The starting design was a 118-residue nanobody directed against a thioredoxin domain-containing protein from Dothideomycetes. Every structure and binding effect described here was computed, and none was measured.

Target sequence: MAQPIPIQSPLHLRALLSSTPVVVADFHATWCGPCHAIAPIFSQLSTTNSTPSSIVFVKIDVDAQKEIAREYGVSAMPTFLVFKEGTVVETVRGANVPALKVVVERARAWGEEISRAKKSREEERKKAEETKKSGEGEEVKGEETTVSGSYGISKGSGWKMSLS

Starting nanobody: QVQLVETGGGLVQAGGSLRLSCATSGFVPNILFMGWYRQAPGKERELVASITPRGKTIYADSVKGRFTISRDNAKNTISLEMNSLKPDDTAVYYCNILSLDNVIPKNWGQGTQVTVSS

Numbering runs sequentially along each chain rather than following an antibody scheme. The nanobody lay across a helix near the target's N-terminus, with Leu32 and Phe33 of CDR1, framework Leu47, and Thr52 and Ile58 of CDR2 covering the stretch from target Leu11 to Ser19. In CDR3, Leu100 rested against the target's Ser50–Pro52 loop, while Val103 and Ile104 met the segment around target Pro6. At the margins, binder Arg54 and Arg19 formed salt bridges with target Glu122 and Glu139, respectively.

## Step 1: p.Val103Pro

Each step altered the best design so far, called the baseline. The first put proline in place of CDR3 Val103, which lay against target Ile5 and Pro6. Predicted affinity was higher, and this variant became the baseline. The pose shifted, and Pro103 kept only the contact with Ile5. Since its contacts did not grow, the benefit may have come from proline restraining the loop backbone.

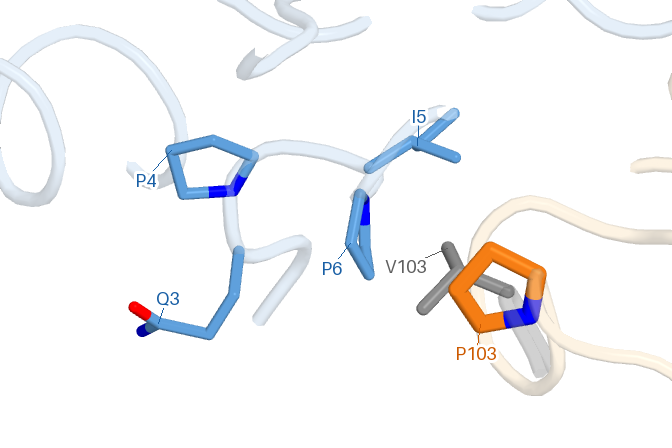
The p.Val103Pro swap beside target Gln3, Pro4, Ile5 and Pro6, with the old side chain gray, the new one orange and target residues blue. The close-ups each come from a single predicted structure, whose polar contacts are dashed; the discussion ignores those that don't recur across predictions.

## Step 2: p.Ser50Phe

Binder Ser50, in CDR2, only grazed Ala15 of the target helix. With phenylalanine there, predicted affinity was much lower, and serine stayed. The variant had no reliable pose from which to read contacts, but the gap beside the helix was probably too narrow for a ring.

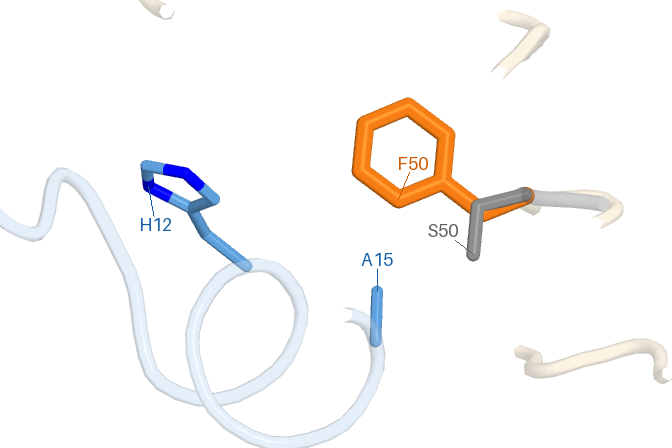
The p.Ser50Phe swap with target His12 and Ala15.

## Step 3: p.Lys56Tyr

Tyrosine replaced CDR2 Lys56, which made glancing contact with target Ser18. The swap lowered predicted affinity and was dropped. Tyr56 did settle against target Ser18 and Gly158, but the nanobody moved and its Ile78 left target Trp159. These changes offered no clear explanation, though they showed that added contact need not improve a design.

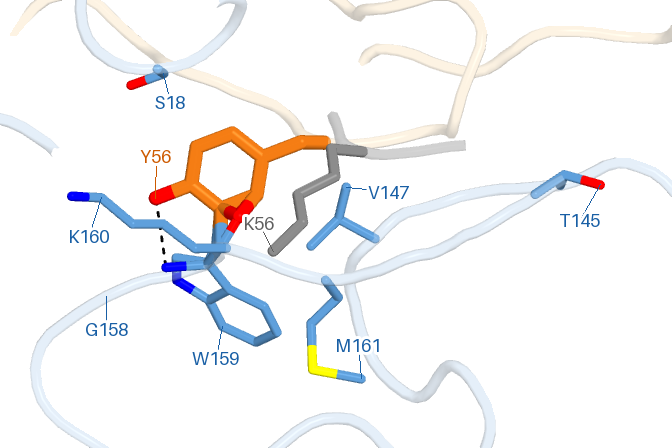
The p.Lys56Tyr swap with target Ser18, Gly158, Trp159 and nearby residues.

## Step 4: p.Gly55Arg

CDR2 Gly55, which brushed target Gly142, became arginine. Predicted affinity was essentially unchanged, so the baseline stood. Arg55 found no lasting partner, suggesting that it remained in solvent. The pose moved and binder Ile78 again lost target Trp159, this time without evident cost, so that loss alone was unlikely to explain step 3.

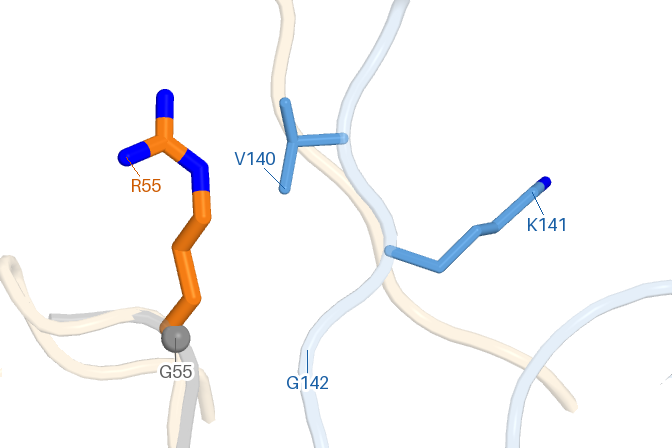
The p.Gly55Arg swap with target Val140, Lys141 and Gly142.

## Step 5: p.Ile97Val

Ile97, at the base of CDR3, had no persistent contact with the target. Shortening it to valine left predicted affinity about level, and isoleucine was retained. Val97 likewise stayed off the target, while the pose shifted and binder Ile78 parted from target Trp159. Valine is also branched and nonpolar, so it could probably fill the same role within the nanobody.

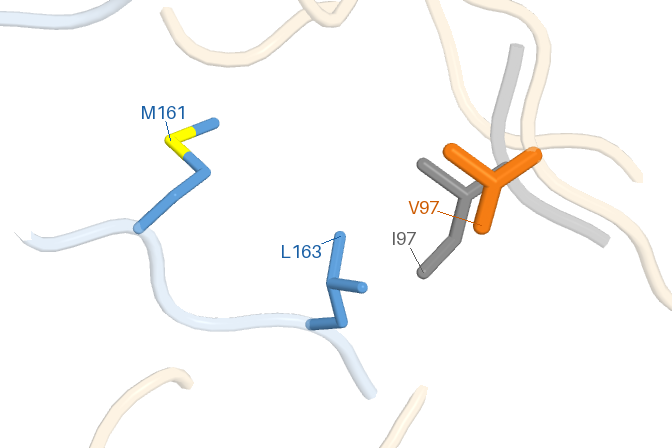
The p.Ile97Val swap with target Met161 and Leu163.

## Step 6: p.Leu100Phe

CDR3 Leu100 nestled among target Ala2, Ser50, Thr51, Pro52 and Val56. Phenylalanine gave higher predicted affinity and joined Pro103 in the baseline. The ring held the same partners except Ala2. As the pose adjusted, binder Thr52 gained target Ser18 and binder Leu32 lost target Pro52. A broad, rigid ring plausibly covered the proline and valine surfaces better than leucine had.

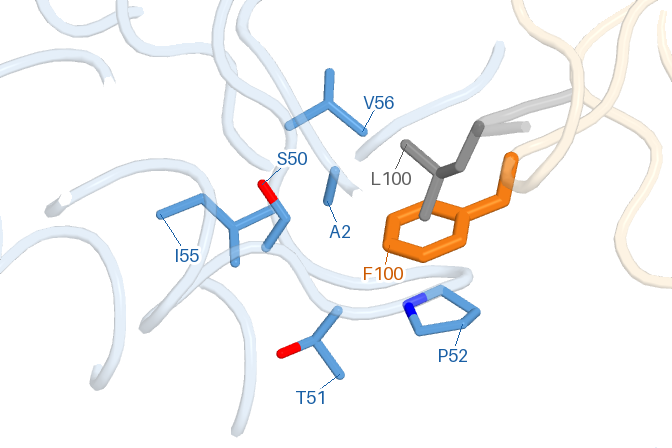
The p.Leu100Phe swap with target Ala2, Ser50, Thr51, Pro52, Ile55 and Val56.

## Step 7: p.Phe33Trp

Phe33 of CDR1 sat on the target helix against His12, Ala15 and Leu16. Tryptophan in its place brought much lower predicted affinity and was rejected. No dependable binding arrangement emerged. Phenylalanine may already have filled the space between these helical turns, leaving no room for a larger indole.

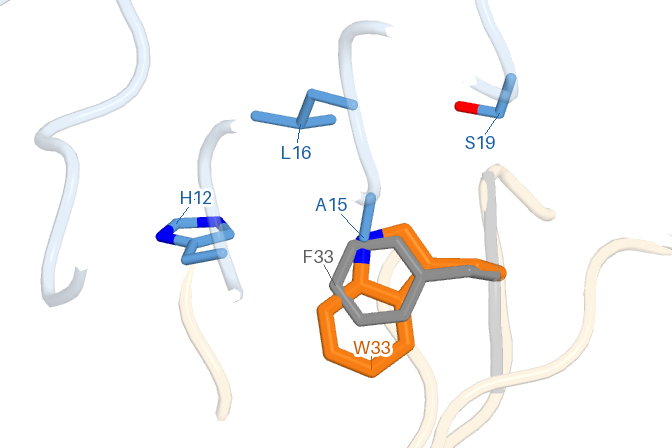
The p.Phe33Trp swap with target His12, Ala15, Leu16 and Ser19.

## Step 8: p.Arg54Ser

By this stage, CDR2 Arg54 lay near target Lys118, another positive charge. Exchanging it for serine made little difference to predicted affinity, and arginine remained. In the shifted pose, Ser54 had no regular target contact. The repulsion was perhaps weak to begin with, since long, exposed side chains can move apart and be screened by water.

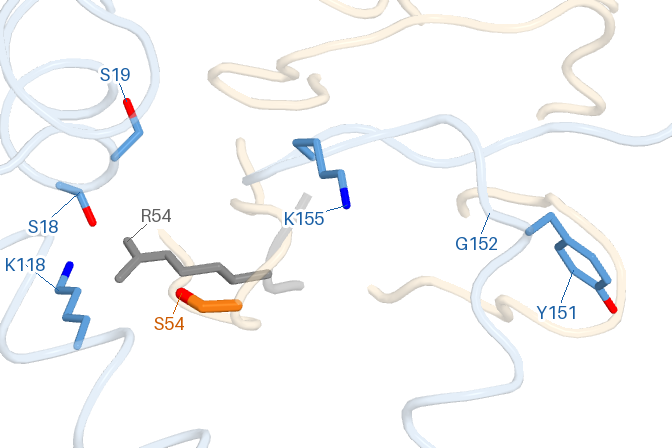
The p.Arg54Ser swap with target Ser18, Ser19, Lys118 and nearby residues.

## Step 9: p.Ile97Asn

CDR3 Ile97, still without a stable target partner, was changed to asparagine. Predicted affinity was far lower, so the swap was discarded. The complex could not be modelled with confidence. Given that valine had been tolerated, the position seemed to need a nonpolar, branched side chain, possibly to support CDR3 from within the nanobody.

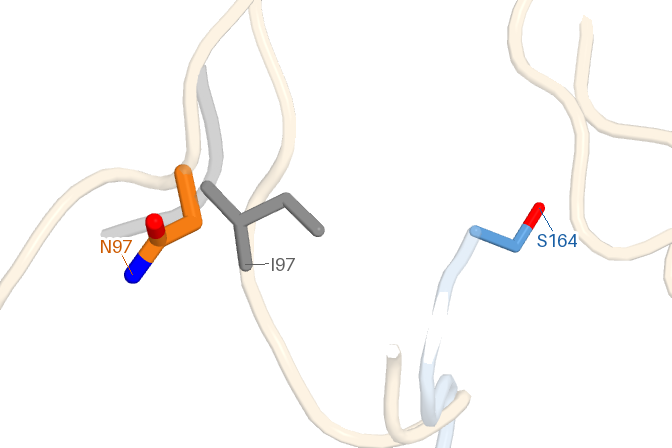
The p.Ile97Asn variant laid onto the earlier design's pose, with target Ser164.

## Step 10: p.Pro103Ile

Isoleucine replaced CDR3 Pro103, which rested on target Ile5. The result was much lower predicted affinity, and proline was kept. Yet Ile103 touched both target Gln3 and Ile5, and the altered pose returned binder Leu32 to target Pro52. Proline had now outperformed both valine and isoleucine, supporting the inference that loop shape mattered more here than nonpolar reach.

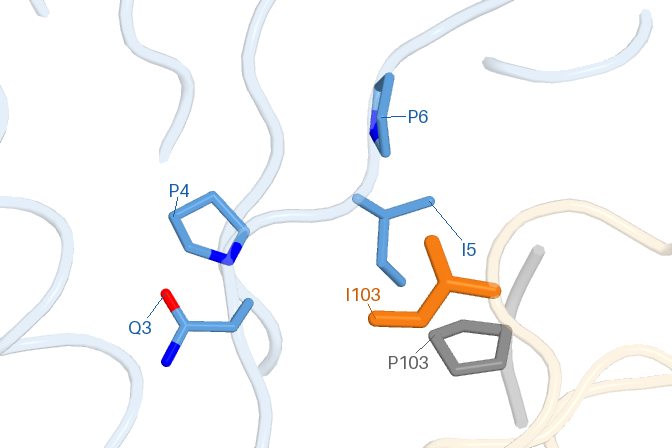
The p.Pro103Ile swap with target Gln3, Pro4, Ile5 and Pro6.

## Step 11: p.Tyr59Asn

Tyr59 in CDR2 skimmed target Leu11 and Arg14. With asparagine substituted, predicted affinity hardly moved, and the baseline kept its tyrosine. Asn59 made similarly faint contact with the same residues despite a change in pose. The aromatic ring apparently contributed little at this edge of the interface.

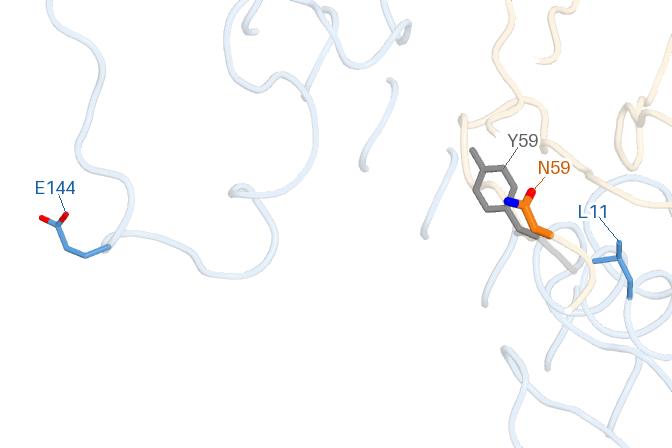
The p.Tyr59Asn swap with target Leu11 and Glu144.

## Step 12: p.Ser50Ile

Binder Ser50, in light contact with target Ala15, was next exchanged for isoleucine. Predicted affinity came out far lower, and serine again stayed. Ile50 pressed against Ala15, but the nanobody shifted and its Thr52 lost target Ser18. Together with the phenylalanine result, this suggested that bulk here held CDR2 away from its preferred seat, although loss of the serine hydroxyl could also have mattered.

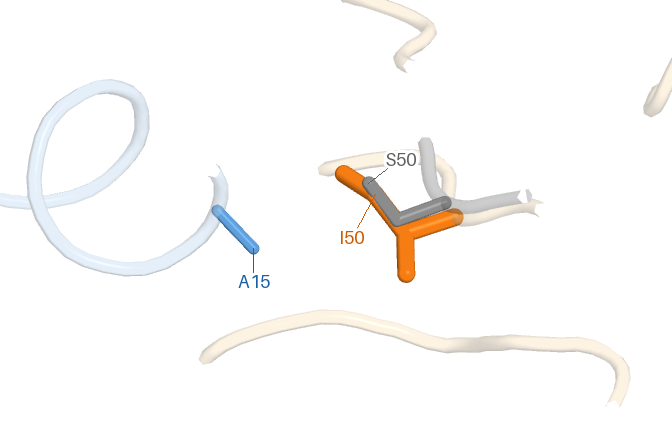
The p.Ser50Ile swap with target Ala15.

## Step 13: p.Thr52Glu

CDR2 Thr52 lay against target Ser18 and Ser19, at the end of the helix. Glutamate made predicted affinity lower and was not carried forward. In a shifted pose, Glu52 kept both contacts and added hydrogen bonds to Ser18 and the backbone of Ser19. Those bonds may not have repaid the cost of stripping water from a carboxylate that gained no salt bridge.

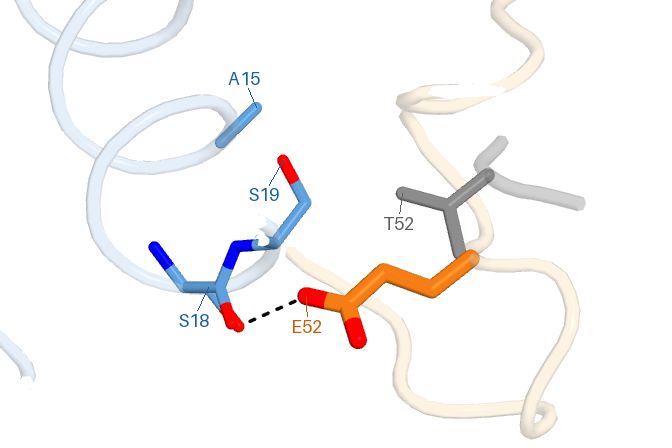
The p.Thr52Glu swap with target Ala15, Ser18 and Ser19.

## Step 14: p.Phe100Ser

Serine replaced CDR3 Phe100, whose ring covered target Ser50, Thr51, Pro52 and Val56. Much lower predicted affinity followed, and phenylalanine remained. Ser100 reached only Pro52. The repositioned nanobody gained a salt bridge from its Arg19 to target Glu139, while its Thr57 touched target Gly142 and hydrogen-bonded to the Glu143 backbone, but these did not compensate. The order of phenylalanine, then leucine, then serine pointed to nonpolar coverage as this site's main need.

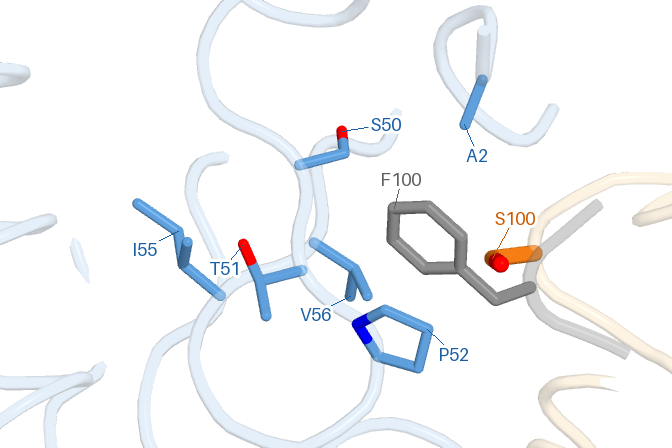
The p.Phe100Ser swap with target Ala2, Ser50, Thr51, Pro52, Ile55 and Val56.

## Step 15: p.Ile58Asn

CDR2 Ile58, then leaning on target Leu11 and Arg14, became asparagine. Predicted affinity was higher, and the swap entered the baseline. The pose adjusted, with Asn58 giving up Leu11, retaining Arg14 and forming a hydrogen bond to target Ser18. A short, neutral amide probably suited this polar flank of the helix, pairing with the serine without the desolvation cost of a charge.

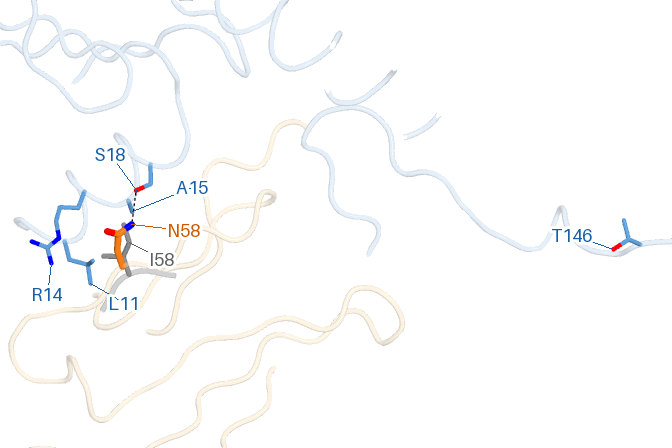
The p.Ile58Asn swap with target Leu11, Arg14, Ala15, Ser18 and Thr146.

## Step 16: p.Pro29Tyr

Pro29 of CDR1 just reached target Gly158. Tyrosine there left predicted affinity much lower, and the baseline was unchanged. No trustworthy pose was obtained, so contacts could not explain the result. Removing proline may have loosened CDR1, or the ring may have crowded the target's C-terminal tail.

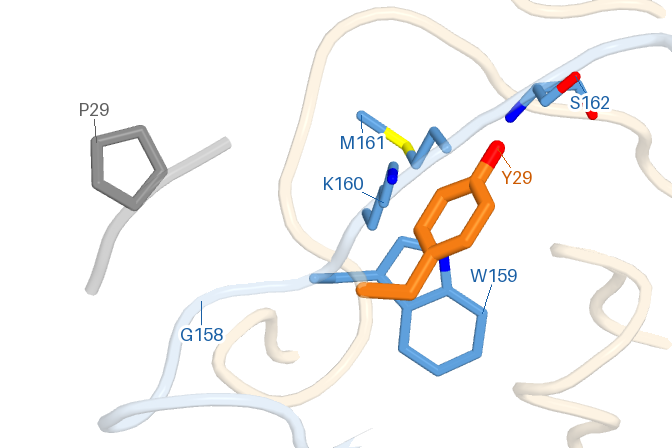
The p.Pro29Tyr variant laid onto the earlier design's pose, with target Gly158 through Ser162.

## The resulting design

The best design overall came from step 15 and carried p.Ile58Asn/p.Leu100Phe/p.Val103Pro. Its predicted affinity was much higher than that of the starting nanobody, and its interface was modelled with confidence.

Final nanobody: QVQLVETGGGLVQAGGSLRLSCATSGFVPNILFMGWYRQAPGKERELVASITPRGKTNYADSVKGRFTISRDNAKNTISLEMNSLKPDDTAVYYCNILSFDNPIPKNWGQGTQVTVSS

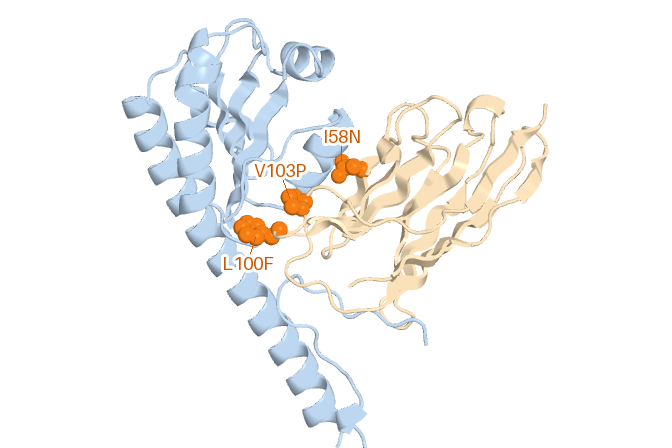
The whole final complex, with the target pale blue, the nanobody pale orange and the side chains that differ from the start shown as orange spheres.

## What the target wanted

The predictions favored a close fit on the target helix from Leu11 to Ser19. Binder Phe33 covered His12, Ala15 and Leu16, flanked by nonpolar Leu32 and Leu47. In CDR2, the preferred side chains were compact and neutral: serine at 50, threonine at 52, and asparagine at 58 to hydrogen-bond with target Ser18.

In CDR3, they favored phenylalanine at 100 against the target's Ser50–Pro52 loop and Val56, proline at 103 beside target Ile5, and a branched nonpolar residue at 97. CDR1 did best with its Pro29 intact. In the final model it formed backbone hydrogen bonds with target Ser157, Trp159 and Met161, although contacts with this tail varied between models and were less certain.

The changes to avoid, according to the predictions, were bulk at binder position 50, larger rings at 33, tyrosine at 29 or 56, glutamate at 52, isoleucine at 103, and small polar residues at 97 or 100. The swaps tried at 54, 55 and 59 mattered little. Extra contacts often accompanied lower predicted affinity, so a side chain's fit to its site was a better guide than how much of the target it touched.